Researcher: The target is the serine-protein kinase RsbW: MDGNITYDNVALILPMKREYVSTARLTASSVANRIGFNIDEIEDIKVAVAEVCNIILSKVTNGADQYRVCFDIQGNTLRITFTGENIPFDCFKDSLENEYGLYIMKALMDSVELCNNDDSIVMTKKIGE

The starting minibinder is: GVKKRGVIPEELVDEGKLKELEEEVEKNPQPFIYVDAEPDYAVIYVIFKGDKVSEESKREVREMAEEIAEIIEKEDGISVFISKNN

Predicted complex (target, then binder):
Amino acid sequence: MDGNITYDNVALILPMKREYVSTARLTASSVANRIGFNIDEIEDIKVAVAEVCNIILSKVTNGADQYRVCFDIQGNTLRITFTGENIPFDCFKDSLENEYGLYIMKALMDSVELCNNDDSIVMTKKIGE
Amino acid sequence: GVKKRGVIPEELVDEGKLKELEEEVEKNPQPFIYVDAEPDYAVIYVIFKGDKVSEESKREVREMAEEIAEIIEKEDGISVFISKNN
């Protein structure tokens, strides 16, 4: 079993419009449910995903028209990566440090990494006992 | 009960976008769901590299695309089509 090419990886590409935040939230819910998170963990993941989407929509003013949300399953850990062509993720770092949205995300997820590689926001959550 | 979704009219398929998504899958063989929303309708493209994705994974991603389509239809009240060109 050297190939792990199942549904373990899903990429969602969304228009830069607030009405599609619910699409990201439901996709996260579906992925998390299928890999075994409990109801409380699923709600945490949904809130965190919505917060990142809202931050992207509020901070991106350069005319980018879409962003990407990638869901990767790594053992019992869900890794959610937000990226996008022409999205200036590195300029969000200062703004995010001053917003309680980041505080909420870190309270809900096991890790939140902002702009560490200049192209993404990455969150992880491990399935609990 | 299964909700029937209309076959996408050929003229609504953005061939340029489809080509771009197919090129992306060649570089990063993971399933892609792309939402292309218009005022009166939306098209969801489900793209994978067929020989790199199991039939189980294809089914699950298409089920997820159907769930996404239902949300958009419910929230926006527009027709949603899912592309079968992948």

Modeller: All structures and effects on binding discussed here are computed predictions, not laboratory measurements.

Researcher: The first round puts Phe32Arg/Glu67Pro into the binder's first strand and second helix. Would binding get stronger?

Modeller: The starting design has no reliable placement on the target, so neither old residue has contacts to describe. And no, binding is predicted to weaken instead, with the placement still uncertain. Proline may disrupt the helix, but the two mutations can't be judged separately. The starting design remains the template, the best so far and the basis for the next round.

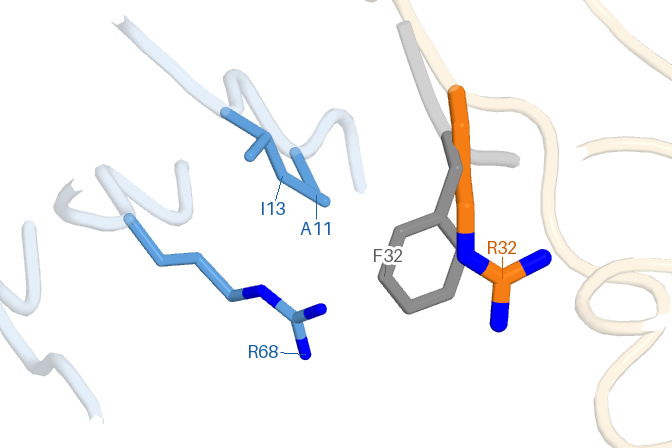
Binder Phe32Arg is shown with target Ala11, Ile13 and Arg68; in close-ups the old side chain is gray, the new one orange and the target's residues blue. Throughout, dashed lines are the polar contacts of just the one model drawn; some don't hold up in repeat predictions, and the text doesn't count them.

Researcher: What happens to binding with Gln30Arg/Ile71His, in a binder loop and the second helix? Again, neither old residue has dependable contacts.

Modeller: Predicted binding improves greatly, and the binder now takes a definite position. Its Arg30 lies against target Asn9 and forms a salt bridge with Asp72. Its His71 rests on Ser22 and Leu26 of a target helix, hydrogen-bonding to the serine. These polar pairings may help orient the binder, though neither earns the credit alone. Both mutations enter the template.

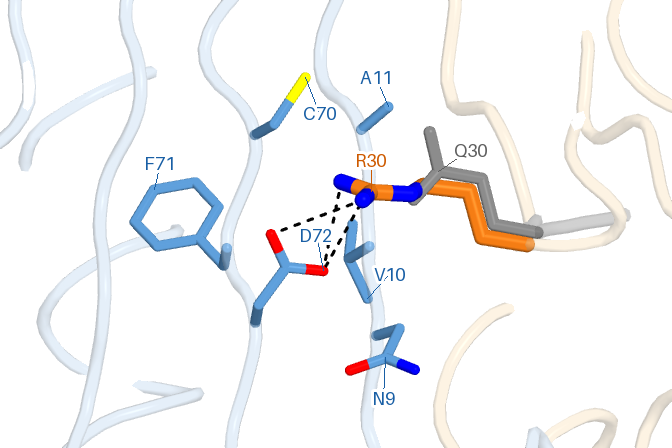
Binder Gln30Arg is shown with target Asn9, Val10, Ala11 and Asp72.

Researcher: In the binder's first strand, Val35 makes a backbone hydrogen bond with target Ile13 and touches Leu14, Pro15 and Tyr20. Binder Ala37 also meets that tyrosine. Would you keep Val35Pro/Ala37Trp or drop it?

Modeller: Drop it; predicted binding suffers badly, and no reliable complex emerges. Proline lacks the backbone NH used in strand pairing, and tryptophan may be too large for the alanine's space. Either could be responsible.

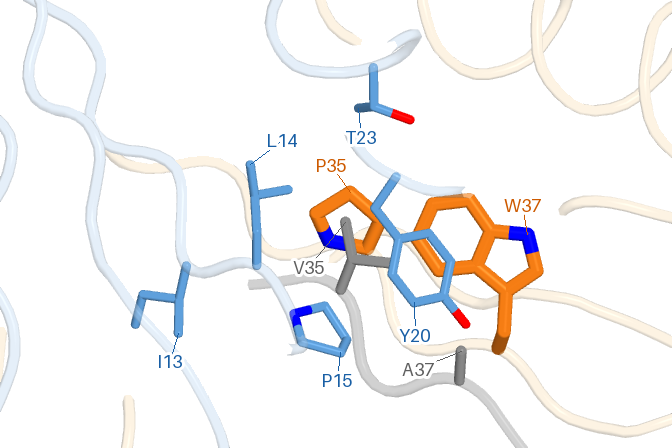
Binder Val35Pro/Ala37Trp is shown with target Ile13, Leu14, Pro15 and Tyr20.

Researcher: The binder's loop residue Pro31 shares a backbone hydrogen bond with target Ala11. What is the impact of Pro31Ile on binding strength?

Modeller: Computed strength decreases sharply, and the binder's position becomes uncertain. I infer that proline's rigid ring holds the loop in a shape that lets the backbones pair.

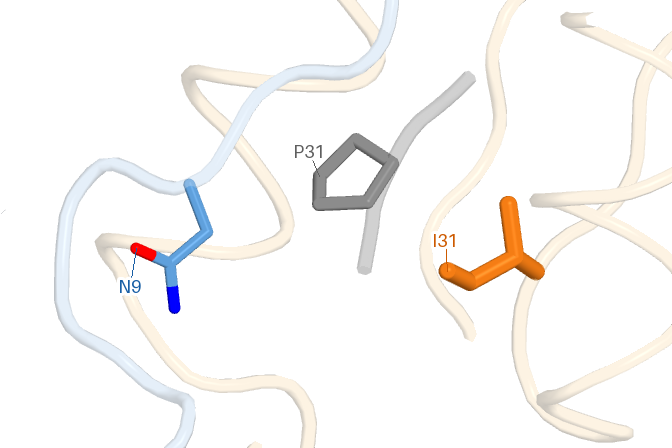
Binder Pro31Ile is overlaid on the earlier design's pose, with target Asn9.

Researcher: Binder Glu24, in the first helix, forms a salt bridge with target Arg68. Binder Arg30 meets target Asn9 and Asp72, and binder Ile68, in the second helix, touches target Thr23. Would Glu24Gln/Arg30Lys/Ile68Leu strengthen binding?

Modeller: No, it is expected to weaken. Gln24 hydrogen-bonds to target Arg68, Lys30 keeps the arginine's partners, and Leu68 adds target Leu26. Binder Met64 also reaches target Ser30, while binder Val35 loses target Leu14. Trading a charge pair for a neutral hydrogen bond may contribute, but that change isn't isolated.

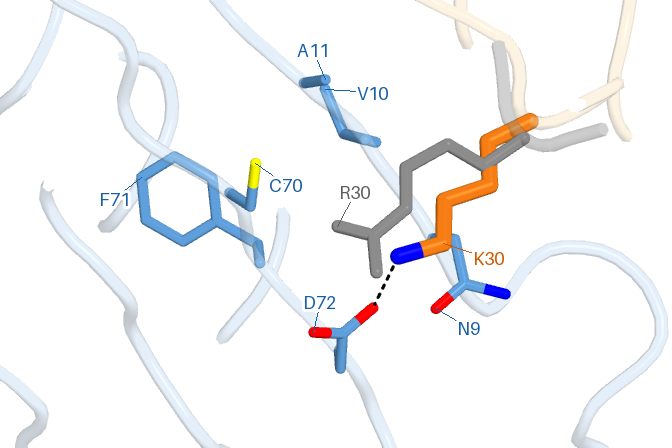
Binder Arg30Lys is shown with target Asn9, Cys70 and Asp72.

Researcher: Arg30Lys/Ile33Met/Ser54Asp changes that arginine again. The binder's strand residue Ile33 touches target Val10 and Leu12 and bonds to the backbone of Ala11 and Ile13, while its loop residue Ser54 grazes target Thr6. What happens to binding?

Modeller: It is predicted to deteriorate. Lys30 preserves the loop's contacts, but Met33 loses target Leu12 and the bond to Ile13, and Asp54 has no lasting partner. Target Arg34 switches its salt bridge from binder Glu60 to Glu67, and binder Val35 and Ile68 lose target Pro15 and Thr23, respectively. Branched isoleucine may brace the strand better than flexible methionine, though the other mutations could matter.

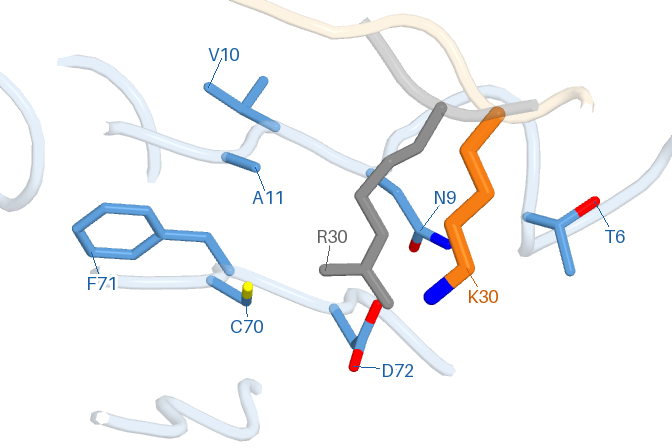
Binder Arg30Lys is shown with target Thr6, Asn9 and Asp72.

Researcher: Arg30Ala/Ala37Ser replaces the binder arginine paired with target Asp72 and the alanine against target Tyr20. Keep it or drop it?

Modeller: Either way; predicted binding hardly shifts, so the template stays. Ala30 still touches target Asn9 but has no salt bridge. Ser37 nestles against target Pro15 and Tyr20 and hydrogen-bonds to Lys17 and Tyr20. A gain may offset a loss, or both changes may matter little.

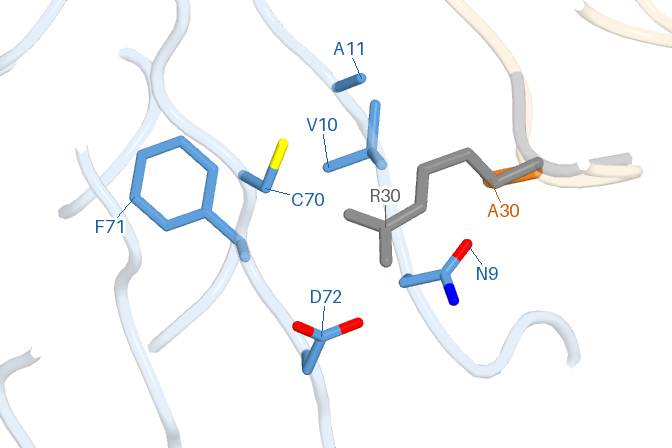
Binder Arg30Ala is shown with target Asn9, Ala11 and Asp72.

Researcher: Binder Val35 pairs with target Ile13 and sits against Leu14, Pro15 and Tyr20. How does Val35Arg affect binding strength?

Modeller: Modelled strength decreases steeply, leaving no trustworthy placement. Valine is compact and favors strands, whereas a long, charged arginine probably fits poorly on this largely nonpolar patch.

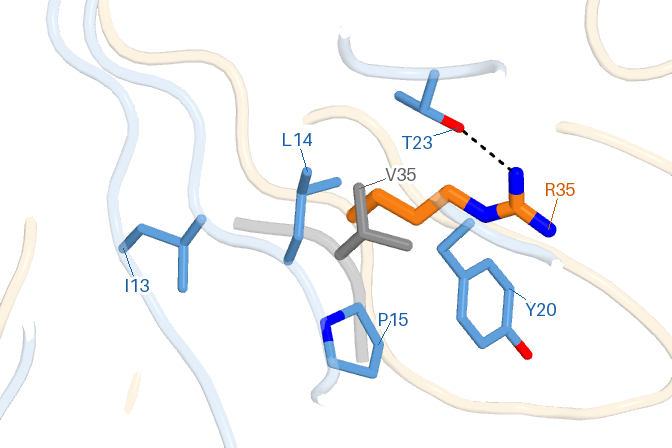
Binder Val35Arg is shown with target Ile13, Leu14, Pro15 and Tyr20.

Researcher: If the binder carried Arg30Trp, at the loop position beside target Asn9 and Asp72, would binding get stronger?

Modeller: No, it is predicted to weaken. Trp30 lies against target Asn9 and Cys70 but cannot form the salt bridge. Binder Glu60 also loses its bridge to target Arg34, while binder Glu67 gains a hydrogen bond to target Ser30. The added aromatic surface apparently doesn't repay what is lost.

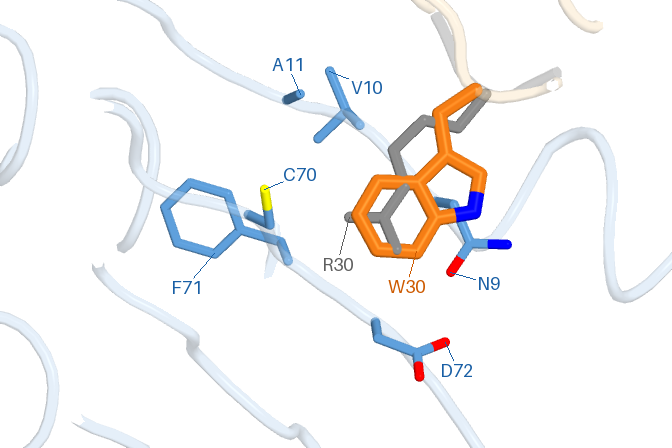
Binder Arg30Trp is shown with target Asn9, Cys70 and Asp72.

Researcher: Glu24Phe/Arg30Leu changes the binder residues that bridge to target Arg68 and Asp72. What happens to binding?

Modeller: Computed binding deteriorates. Phe24 leans on target Ile13 and Arg68, and Leu30 on target Asn9, but both salt bridges are gone. Those charged target residues may prefer opposite charges to greasy neighbours, though I can't divide the cost between the mutations.

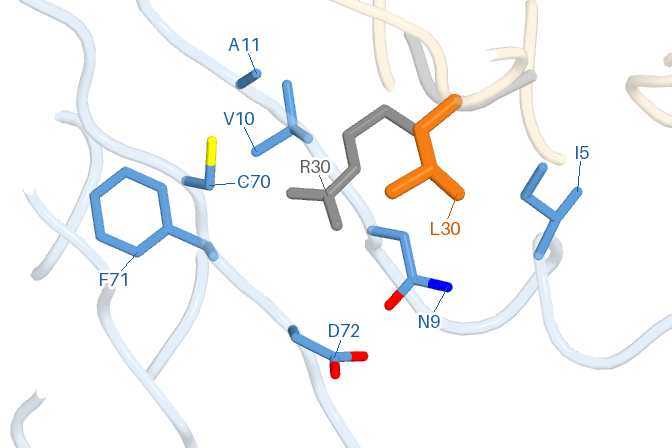
Binder Arg30Leu is shown with target Asn9, Cys70 and Asp72.

Researcher: Would you keep or drop Ala37Met, where the binder's strand meets target Tyr20?

Modeller: Drop it; predicted binding suffers heavily, and the binder no longer settles into a clear position. Methionine's longer side chain probably needs more room than the tyrosine leaves.

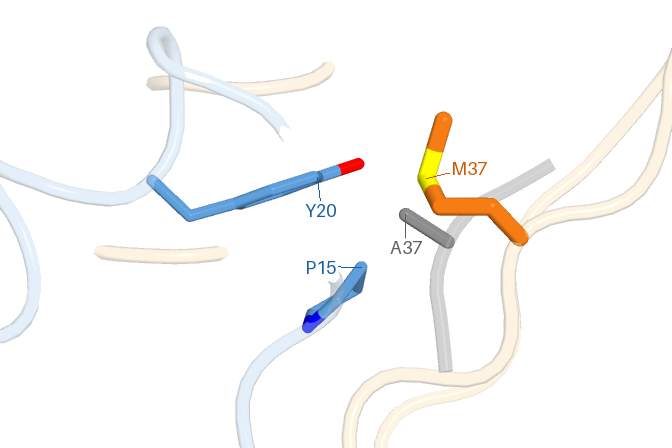
Binder Ala37Met is shown with target Pro15 and Tyr20.

Researcher: And what is the impact of Ala37Leu, at that same contact with target Tyr20?

Modeller: Expected binding strength decreases greatly, again without a dependable complex. Leucine and methionine each fail alone, while the serine-containing variant holds level, which suggests that small size matters more here than hydrophobicity.

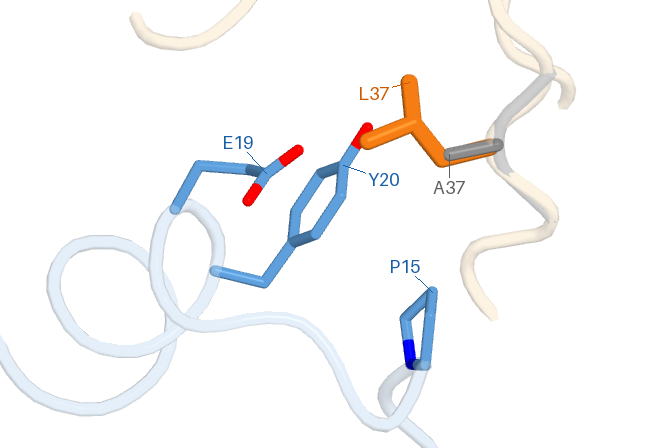
Binder Ala37Leu is overlaid on the earlier design's pose, with target Pro15, Glu19 and Tyr20.

Researcher: The binder's loop residue Pro29 touches target Ile5. In its first strand, Tyr34 rests on target Ile13, and Val35 bonds to that residue's backbone. Would Pro29Tyr/Tyr34Thr/Val35Gln strengthen binding?

Modeller: No, modelled binding becomes much weaker, and the arrangement is too uncertain to assign contacts. A looser loop, less cover for target Ile13 or a polar group on valine's nonpolar patch could each contribute.

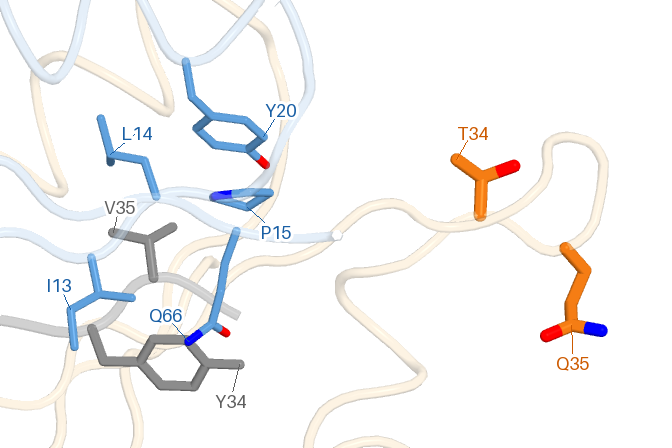
Binder Tyr34Thr/Val35Gln is overlaid on the earlier design's pose, with target Ile13, Leu14, Pro15 and Tyr20.

Researcher: Binder His71 touches target Ser22 and Leu26 and hydrogen-bonds to the serine. What happens with His71Tyr?

Modeller: Binding is expected to deteriorate. Tyr71 has the same partners and still hydrogen-bonds to the serine, so the contacts don't explain the decline.

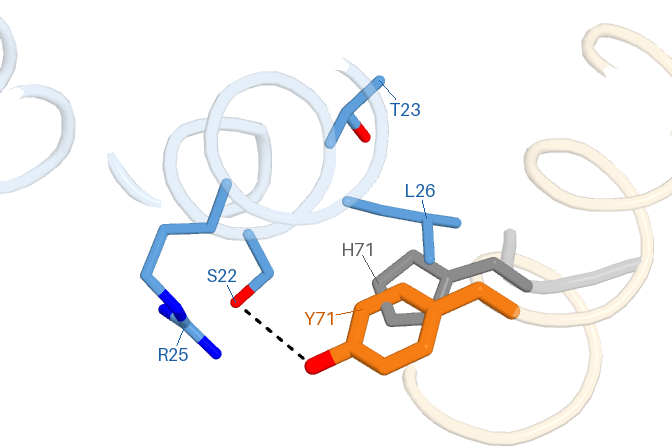
Binder His71Tyr is shown with target Ser22, Thr23, Arg25 and Leu26.

Researcher: Further along the binder's second helix, Asp76 just brushes target Tyr20. Would you keep Asp76Gln or drop it?

Modeller: Keep it; predicted binding improves, and it joins the template. Gln76 hydrogen-bonds to the tyrosine, plausibly because its longer side chain reaches more easily. Binder Ala37 also gains contact with target Pro15, and binder Glu67 hydrogen-bonds to target Ser30.

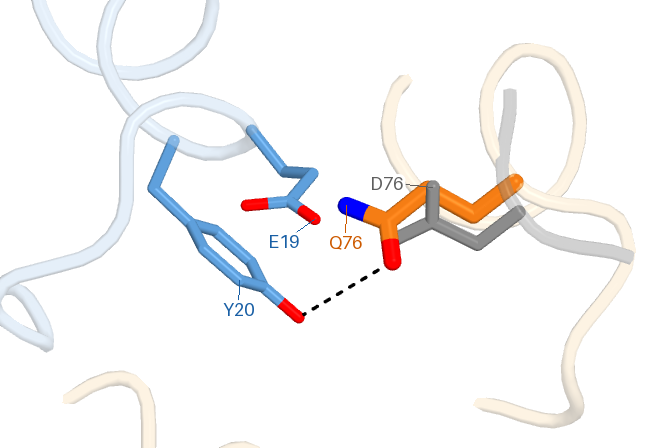
Binder Asp76Gln is shown with target Glu19 and Tyr20.

Researcher: The binder's strand residue Phe32 covers target Ala11 and Ile13. Its Ser57, in the second helix, skims target Thr6 and Asp8, and its loop residue Ser79 has no regular partner. What is the impact of Phe32Ile/Ser57Thr/Ser79Pro?

Modeller: Computed binding strength increases greatly, and all three enter the template. Ile32 touches only target Ile13, while Thr57 hydrogen-bonds to the backbone of target Thr6 and rests against Tyr7. Pro79 makes no lasting contact. Binder Arg30 and Gln76 gain packing against target Val10 and Tyr20, respectively, and binder Glu67 loses its bond to target Ser30. Isoleucine may steady the strand, threonine anchor the helix and proline stiffen the loop, but their shares are unknown.

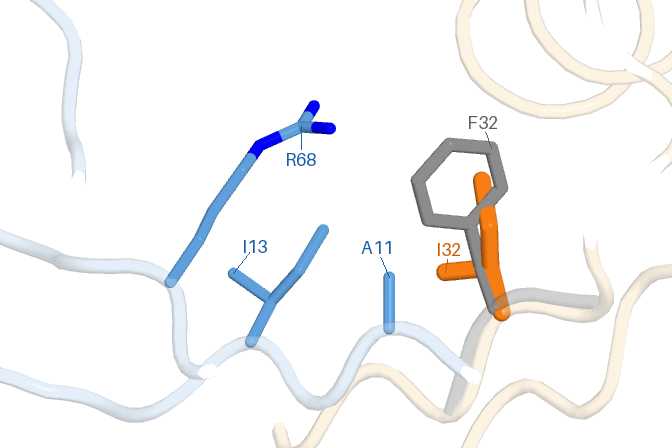
Binder Phe32Ile is shown with target Ala11, Ile13 and Arg68.

Researcher: With binder Ile32 now against target Ile13, would Ile32Ala make binding stronger?

Modeller: No, it is predicted to weaken. Ala32 scarcely reaches target Ala11 and Ile13, and binder Arg30 loses target Val10. A methyl group seems too small to maintain the packing, and alanine favors strands less than isoleucine does.

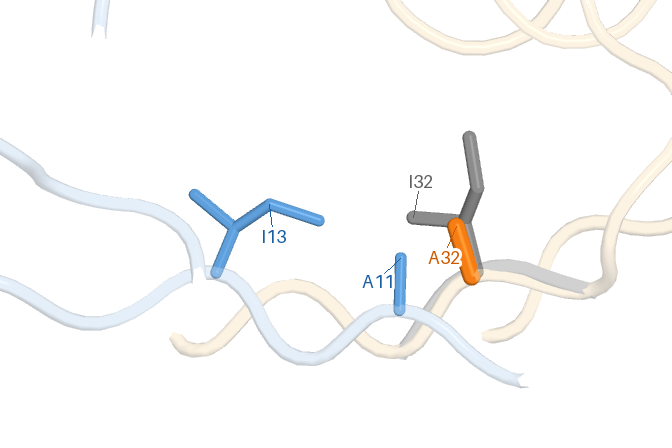
Binder Ile32Ala is shown with target Ala11 and Ile13.

Researcher: Binder Ile72, in the second helix, lies against target Tyr20. What happens with Ile72Trp?

Modeller: Modelled binding deteriorates severely. Trp72 still touches the tyrosine and adds a hydrogen bond to it, but binder Gln76 loses both its bond and its packing there, and binder Ala37 loses target Pro15. The large ring probably crowds out its neighbours.

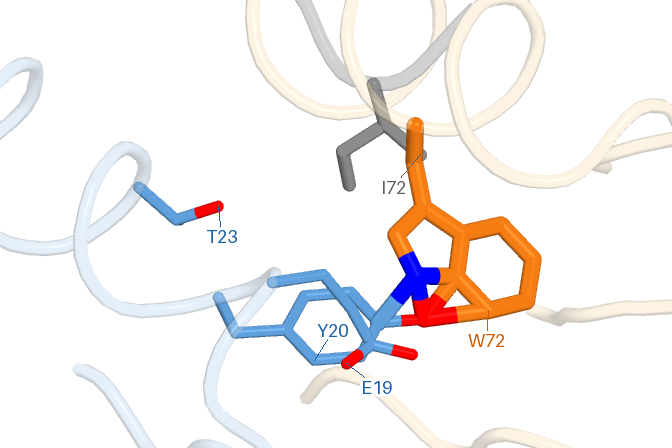
Binder Ile72Trp is shown with target Glu19, Tyr20 and Thr23.

Researcher: Which design is best overall?

Modeller: The template carrying Gln30Arg/Phe32Ile/Ser57Thr/Ile71His/Asp76Gln/Ser79Pro is predicted to bind far better than the start, with a confidently modelled interface. Its sequence is: GVKKRGVIPEELVDEGKLKELEEEVEKNPRPIIYVDAEPDYAVIYVIFKGDKVSEETKREVREMAEEIAEHIEKEQGIPVFISKNN

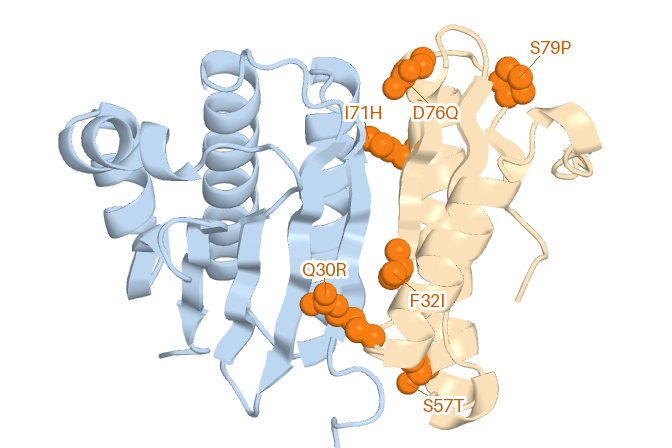
The whole final complex is shown with the target pale blue, the binder pale orange and the side chains that differ from the start as orange spheres.

Researcher: What does this target want from a binder?

Modeller: The predictions favor a binder that pairs its backbone, at positions 31, 33 and 35, with the target strand at Ala11 and Ile13. They support proline at 31, followed by the branched, nonpolar Ile32, Ile33 and Val35, with binder Tyr34 also covering target Ile13.

They also favor a close fit around target Tyr20: a small binder residue at 37, isoleucine at 72 and a hydrogen-bonding glutamine at 76. Elsewhere on the binder's second helix, Ile68 meets target Thr23, His71 meets target Ser22 and Leu26, and Thr57 reaches target Thr6 and Tyr7.

Acidic side chains at binder 24 and 60 complement target Arg68 and Arg34. No replacement for binder Arg30 appears in an improved variant, but its charge may not be essential. In the final model it lies along target Asn9, Val10 and Ala11, near the like-charged Arg68, without the earlier bridge to Asp72.

The predictions argue against bulk at binder 37, tryptophan at 30 or 72, arginine at 35, tyrosine at 71, alanine at 32 and isoleucine in place of Pro31. An added contact appears to be worth little if it displaces those around it.